A minibinder for a bacterial DNA methyltransferase

The target is the DNA (cytosine-5)-methyltransferase of a Bacillota bacterium.

Target sequence, possibly a single domain of the protein: MSAKPSKKVIRNFGETKGEAIMRQALEMKKIPFEQEAMIGYYRVDFLIESAKAVIEIDGVSHIVLDTQKRDMRKSDFLQEQGYILFRFSDEAIFKDVFACLAEVQQHIKAYSKWKVTPGS

Starting binder sequence: QSPYEFVFTNYGNRDRPFYRLFRRVRRIARDRSASKAERRRRLYRILRRFAGELKKSKNKYMARLMLNFLQRQIRRLQ

Predicted starting complex, target first:
């Protein structure tokens, strides 16, 4: 299987290129997800609720202090609610989205084992 | 038991660097003989060193999970 979607990426309104690539990869792997989901007051790029996983795709890295503080509050909230955050750069997505998604798939497998383990 | 603890414990035979790092981070975070500020500083030093190891890691999932765990521990010591 190709490390990237073999088809031309078609962007939905408001999607970045990286988001469109990840969405198509999730669809190809038949992983149920919500795009632009709300968790509390925060919007996340992709939510895989069955594994409590959030995917965030960062564009060009910015070193604006206020943006970094706001991202930390969002990350704190998500992790406090039990979510595992997968943050990928656009570069990583452009290079090999399926390598990125393989990390998430490993998590889905581990999470399913955790859910069925007695005493959890 | 959180998903973090489950994964590190089940990947966590004593020969694996990630299991050893998980235990070290947990020990530092729980060291009541040190202030929260000192525990945060120790964890932050580990985070900086870990960035180099993350680039070299062949198990990207475990490295990212360790990053999430470490960042969580630092934030909980605010």
């Amino acid at each position: 299987m190709s490390a990237k979607p073999s088809k031309k990426v078609i962007r939905n309104f408001g999607e970045t290129k990286g988001e469109a690539i990840m969405r198509q990869a999730l669809e190809m792997k038949k992983i149920p997800f919500e795009q632009e989901a709300m968790i509390g007051y925060y919007r996340v790029d992709f939510l895989i609720e069955s594994a409590k996983a959030v995917i965030e795709i960062d564009g060009v890295s910015h070193i604006v202090l206020d943006t970094q503080k706001r991202d930390m509050r969002k990350s704190d909230f998500l992790q406090e609610q039990g979510y595992i955050l997968f943050r990928f750069s656009d570069e990583a997505i452009f290079k090999d989205v399926f390598a990125c998604l393989a990390e998430v798939q490993q998590h889905i497998k581990a999470y399913s084992k955790w859910k069925v383990t007695p005493g959890s | 038991q959180s998903p973090y603890e489950f994964v590190f414990t089940n990947y966590g035979n004593r020969d694996r660097p990630f299991y050893r790092l998980f235990r070290r981070v947990r020990r530092i975070a729980r060291d009541r003989s040190a202030s929260k500020a000192e525990r945060r500083r120790r964890l932050y030093r580990i985070l900086r060193r870990f960035a180099g190891e993350l680039k070299k890691s062949k198990n990207k999932y475990m490295a990212r999970l360790m990053l999430n765990f470490l960042q969580r521990q630092i934030r909980r010591l605010q």

All structures here are predictions, and the binding outcomes are computed from their interfaces rather than measured.

The first variant carries Y4L+F6I in the binder's first helix. On this prediction, the pair would weaken binding. In the starting design, Tyr4 rests on target Ile84, and Phe6 lies against target Lys113, Trp114 and Thr117. The variant cannot be placed reliably on the target. Aliphatic side chains may cover these surfaces less well than rings, though the two effects cannot be separated. The starting sequence remains the working design, which changes only when a variant improves on it.

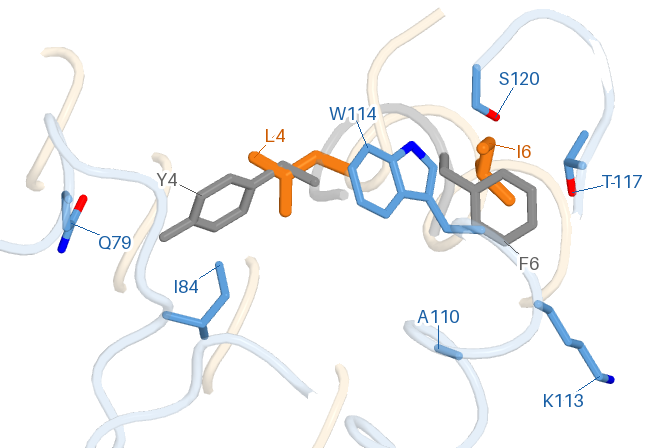
Y4L+F6I laid onto the earlier pose near target Ile84, Lys113, Trp114 and Thr117, with old side chains gray, new ones orange and target residues blue. Here and below, any dashes link polar atoms that lie close in one sampled model; the text counts only contacts that most of the models share.

The F6Y+K58R variant should, by prediction, bind about as well as the working design. Binder Tyr6 keeps the contacts of the phenylalanine, suggesting that there is room for a hydroxyl, and loop position 58 has no lasting contact as lysine or arginine. Elsewhere, binder Arg75 gains a salt bridge to target Glu80 without evident benefit. Neither replacement is kept.

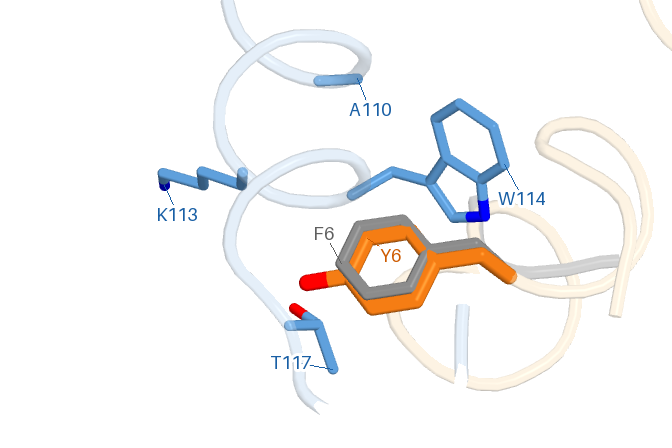
F6Y beside target Ala110, Lys113, Trp114 and Thr117.

With S2I+Y61F in place, predicted binding falls. Binder Ser2 only grazes target Trp114, whereas Tyr61, in the binder's fourth helix, sits among target Phe86, Glu103, Gln106 and His107. The variant has no dependable bound structure. The lost hydroxyl may matter among these polar neighbours, but the isoleucine could also be responsible, and both are dropped.

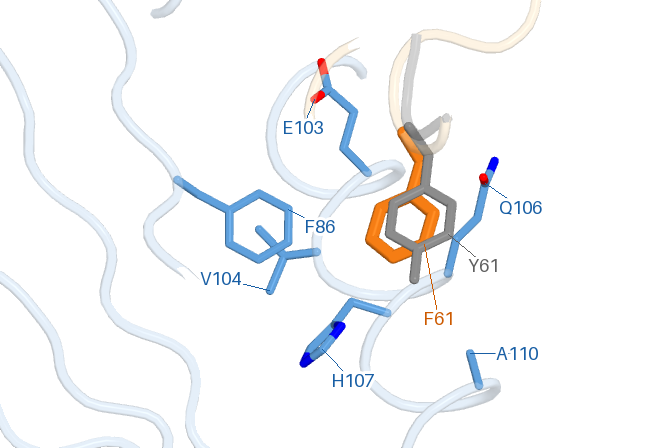
Y61F laid onto the earlier pose near target Phe86, Glu103, Gln106 and His107.

The S2M variant is improved in modelled binding. Where serine hardly reaches the target, binder Met2 lies against target Tyr111 and Trp114, and its long, flexible, nonpolar chain plausibly suits these aromatic faces. The binder also shifts: its Gln1 meets target Gly82, its Tyr4 leaves target Ile84, its Tyr61 leaves target Glu103, and its Arg64 loses a hydrogen bond to the backbone of target Arg87. This variant becomes the working design.

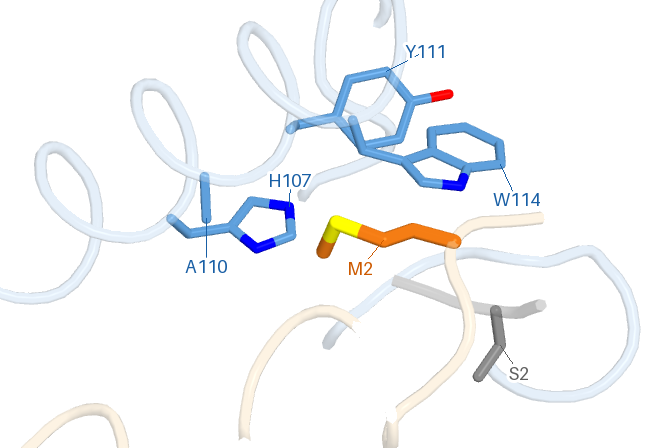
S2M beside target His107, Ala110, Tyr111 and Trp114.

Per the model, P3Q+R64Q probably impairs recognition of the target severely. In the working design, Pro3 rests on target Trp114, while Arg64 lies along target Phe86 and forms a salt bridge with target Glu103. The glutamines put a polar group at the first site and remove the charge from the second. Either could explain why no convincing complex emerges, and the pair is discarded.

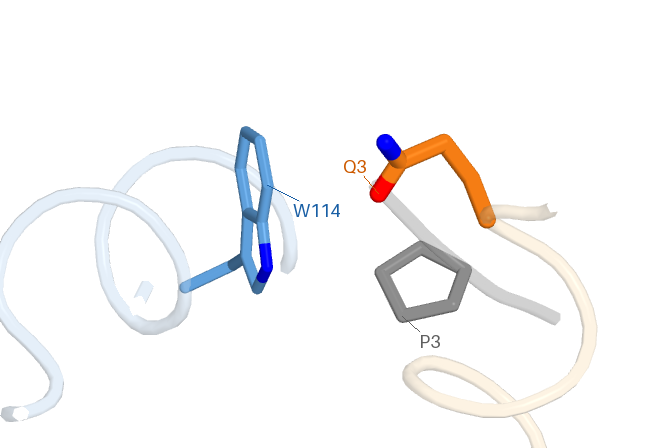
P3Q laid onto the earlier pose beside target Trp114.

On this prediction, L54R+Y61A would make binding far weaker. Binder Tyr61 touches target Phe86, Gln106 and His107 and hydrogen-bonds to the histidine, a role that alanine is too small to fill. Leu54, in the binder's third helix, has no regular target partner, although a charge there might disturb the fold. The variant's placement is uncertain, and the working design stands.

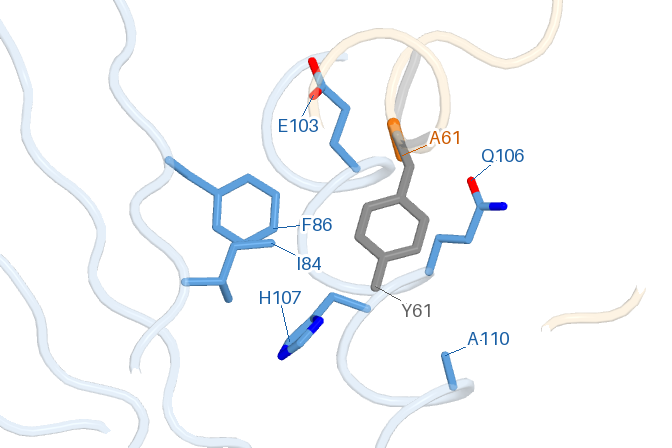
Y61A laid onto the earlier pose near target Phe86, Glu103, Gln106 and His107.

The N68Q variant is expected to bind about as tightly as the working design. Binder Asn68 only brushes target Gln79 and Leu85, and the longer glutamine reaches a hydrogen bond with the Leu85 backbone. Binder Arg64 and Arg75 gain hydrogen bonds to the target's Arg87 backbone and Gln79, respectively, while binder Phe6 loses touch with target Thr117. The gains and the loss may offset each other, and the replacement is not adopted here.

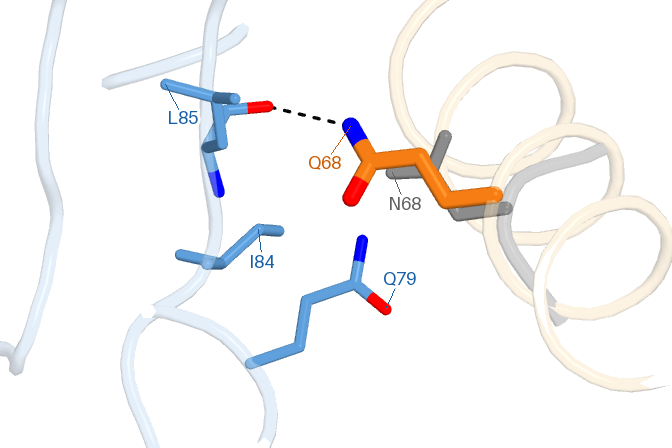
N68Q beside target Gln79, Ile84 and Leu85.

With R64Q+L65T in place, computed binding falls sharply. Binder position 64 again loses the charge that pairs with target Glu103, and binder Leu65, which covers target Ile84, becomes smaller and more polar. No reliable pose is found. A salt bridge and a hydrophobic contact are probably compromised together, and neither replacement goes forward.

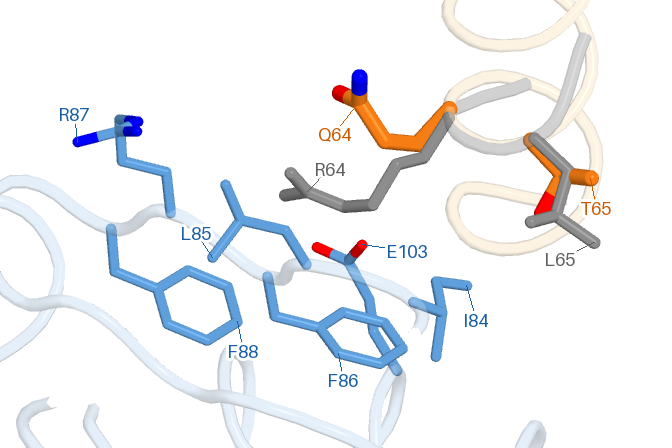
R64Q+L65T laid onto the earlier pose near target Ile84, Phe86 and Glu103.

In predicted binding, the N10G variant is badly impaired. Binder Asn10 makes only glancing contact with target Lys113, so the contacts do not explain why the variant lacks a well-defined complex. Glycine favours helices poorly and may loosen the first helix, which presents binder Phe6 to the target. Asn10 stays.

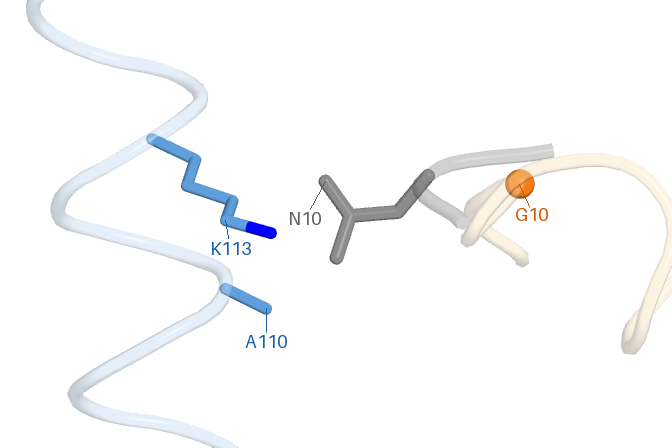
N10G laid onto the earlier pose near target Ala110 and Lys113.

Per the model, F6V probably does great harm to recognition. The ring of binder Phe6 spans target Lys113, Trp114 and Thr117, and with valine the binder finds no trustworthy position. This single replacement isolates the importance of the site. A short, branched side chain presumably cannot cover the same surface, and it also suits a helix less well. Phe6 is retained.

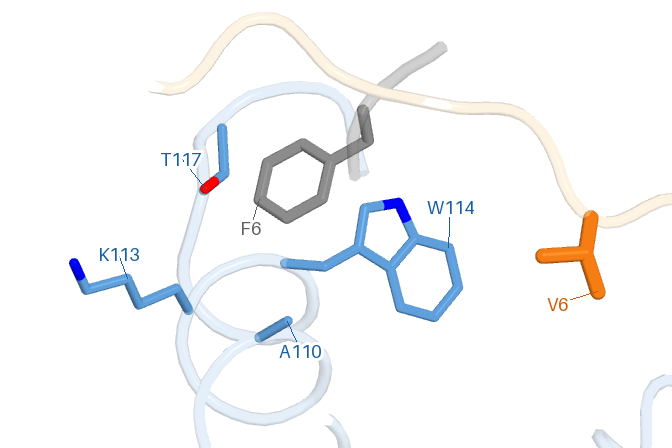
F6V laid onto the earlier pose near target Ala110, Lys113, Trp114 and Thr117.

On this prediction, P3F would make binding stronger. Binder Pro3 touches only target Trp114, whereas Phe3 lies against target His107, Ala110, Tyr111 and Trp114. These share one face of a helix, where the small alanine plausibly leaves room for a ring among aromatic neighbours. As the pose shifts, binder Tyr4 returns to target Ile84, and binder Arg64 and Asn68 hydrogen-bond to the target's Arg87 backbone and Gln79, respectively. Binder Met2 gives up its close contacts with target Tyr111 and Trp114, and binder Gln1 leaves target Gly82. P3F joins S2M in the working design.

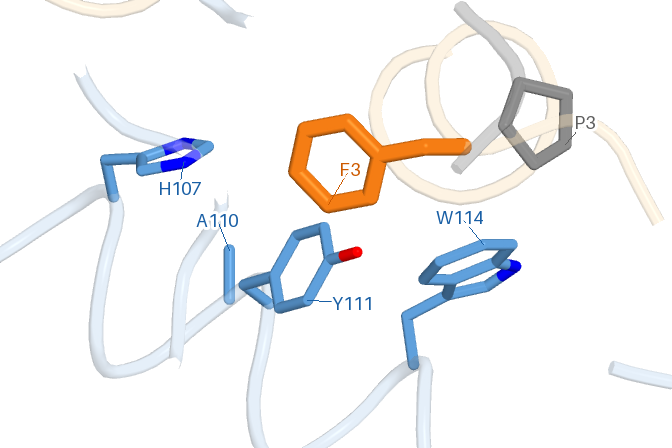
P3F beside target His107, Ala110, Tyr111 and Trp114.

The V7W+N68E variant is expected to bind far less tightly than the working design. Binder Asn68 now hydrogen-bonds to target Gln79 and the backbone of target Leu85, while binder Val7 just reaches target Ala110. Glutamate adds a charge and cannot donate hydrogen bonds as an amide does, and tryptophan may be too bulky. Without a credible bound structure the cause stays open, and both are set aside.

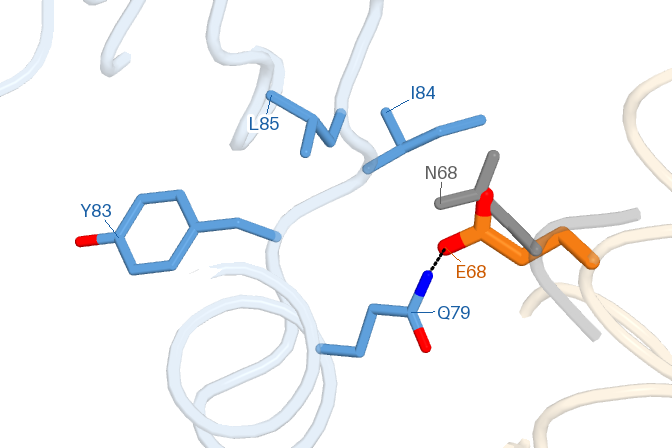
N68E beside target Gln79, Tyr83, Ile84 and Leu85.

With M2T+N68Q in place, predicted binding rises. Binder Thr2 only skims target Trp114, as the methionine does by this stage. Binder Gln68 keeps the hydrogen bond to the target's Leu85 backbone and exchanges the one to target Gln79 for close packing against both residues. Since N68Q alone makes little difference on an earlier design, the gain may reflect the shifted pose, the threonine or both. Both replacements enter the working design.

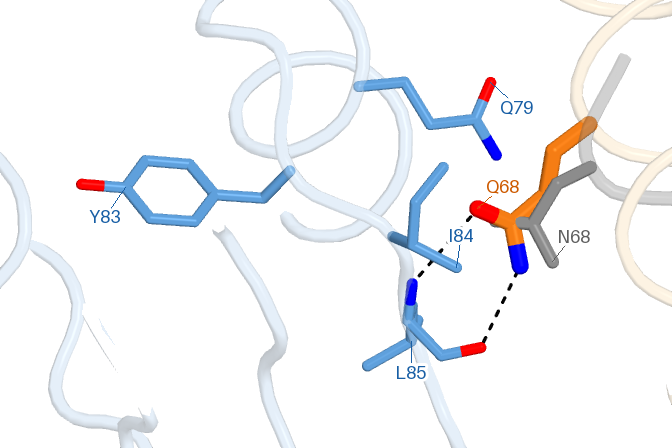
N68Q beside target Gln79, Tyr83, Ile84 and Leu85.

The F3W+Y4L variant is greatly impaired in modelled binding. Binder Trp3 meets the same target residues as Phe3, but Leu4 does not maintain the tyrosine's contact with target Ile84. The binder also loses hydrogen bonds from its Gln1 backbone to target Trp114 and from its Arg75 to target Gln79, along with the packing of its Gln68 against target Leu85. Y4L has now appeared in two weakened variants, although never alone, and the larger ring at position 3 could also displace the binder. Neither is kept.

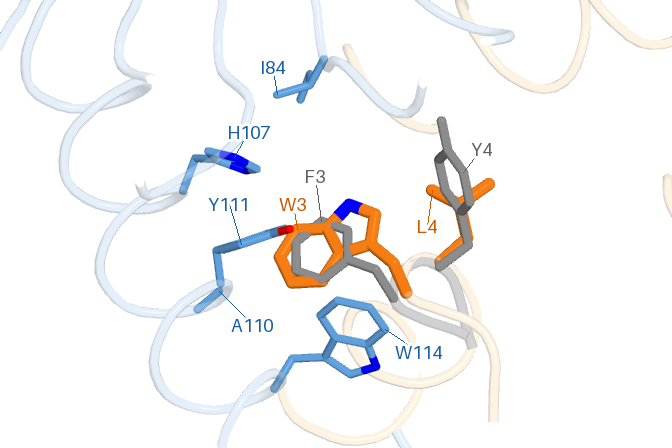
F3W+Y4L beside target Ile84, His107, Ala110, Tyr111 and Trp114.

Per the model, F3G+R72M probably weakens recognition by a wide margin. Glycine removes the ring that covers the target helix from His107 to Trp114, and the complex can no longer be modelled with assurance. Binder Arg72 has only marginal contact with target Gln79 and Glu80, which makes the missing ring the likelier cause. The working design is unchanged.

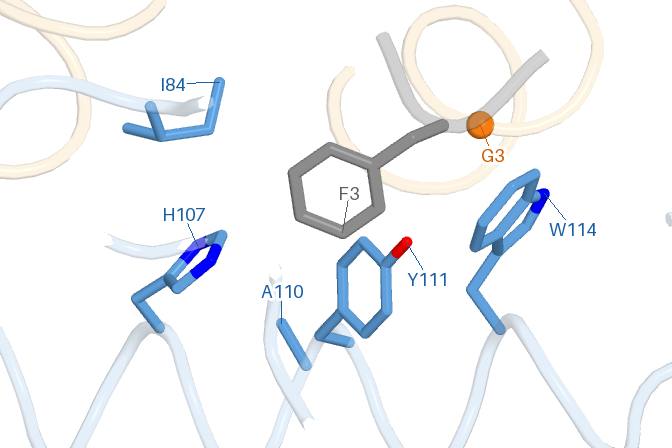
F3G laid onto the earlier pose near target His107, Ala110, Tyr111 and Trp114.

On this prediction, V7Y+R72Q would strengthen binding. Binder Tyr7 settles against target Ala110, which valine scarcely reaches, and may extend the aromatic patch formed by binder Phe3 and Phe6. Binder Gln72 remains peripheral, still grazing target Gln79 but no longer Glu80. The tyrosine offers the more visible explanation, but neither replacement is tested alone. Both are carried forward.

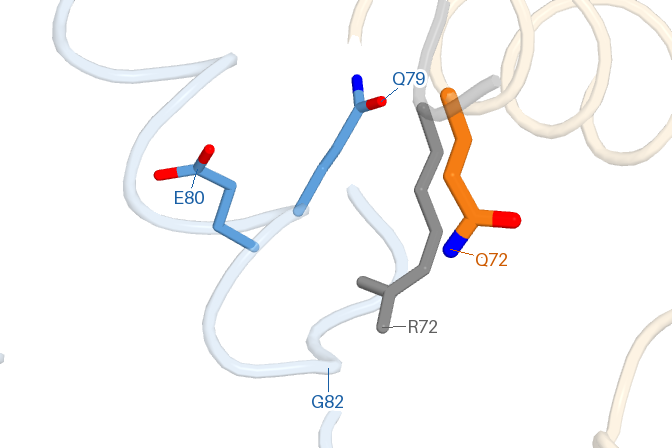
R72Q beside target Gln79, Glu80 and Gly82.

The F6M+R64N variant should, as modelled, bind less tightly than the working design. Binder Met6 keeps contact with target Trp114 but loses Lys113 and Thr117. Binder Asn64 hydrogen-bonds to the backbone of target Leu85, in place of the arginine's contact with target Phe86 and salt bridge to Glu103. The backbone of binder Gln1 also loses hydrogen bonds to target Trp114 and Gly119. The new bond apparently does not make up for these losses, and the variant is dropped.

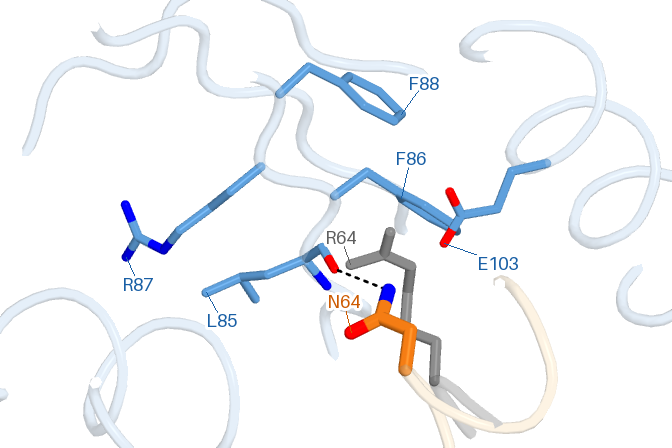
R64N beside target Leu85, Phe86, Arg87, Phe88 and Glu103.

The best design overall differs from the start by S2T+P3F+V7Y+N68Q+R72Q. It is predicted to bind far better than the starting design, and its interface is modelled with confidence.

Final binder sequence: QTFYEFYFTNYGNRDRPFYRLFRRVRRIARDRSASKAERRRRLYRILRRFAGELKKSKNKYMARLMLQFLQQQIRRLQ

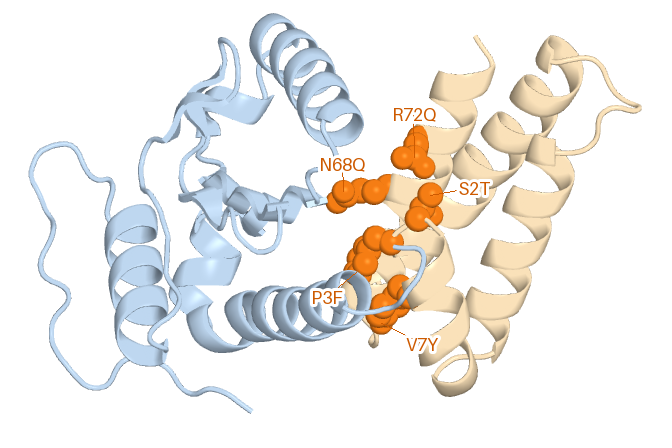
The whole final complex, with the target pale blue, the binder pale orange and the side chains that differ from the start as orange spheres.

The predictions favour a binder whose first helix presents aromatic rings to the target helix around Ala110 and Trp114. The clearest evidence is for phenylalanine at binder positions 3 and 6, with tyrosine apparently tolerated at 6. Binder Tyr4 against target Ile84 and Tyr7 against target Ala110 are also favoured, though only on the evidence of paired replacements. Once Phe3 is present, position 2 seems not to need a large side chain.

On the binder's fourth helix, the favoured chemistry is more mixed. Tyr61 offers a ring to target Phe86 and a hydrogen bond to target His107, Leu65 covers target Ile84, and a neutral amide at 68 bonds to the backbone of target Leu85. Binder Arg64 and Arg75 pair with target Glu103 and Asp76, respectively, although no variant tests Arg75.

The predictions argue directly against valine at binder position 6 and glycine at 10. From paired replacements, they also caution against losing the rings at 3, 4 or 61, removing the positive charge at 64, making 65 small and polar, or placing an acid at 68.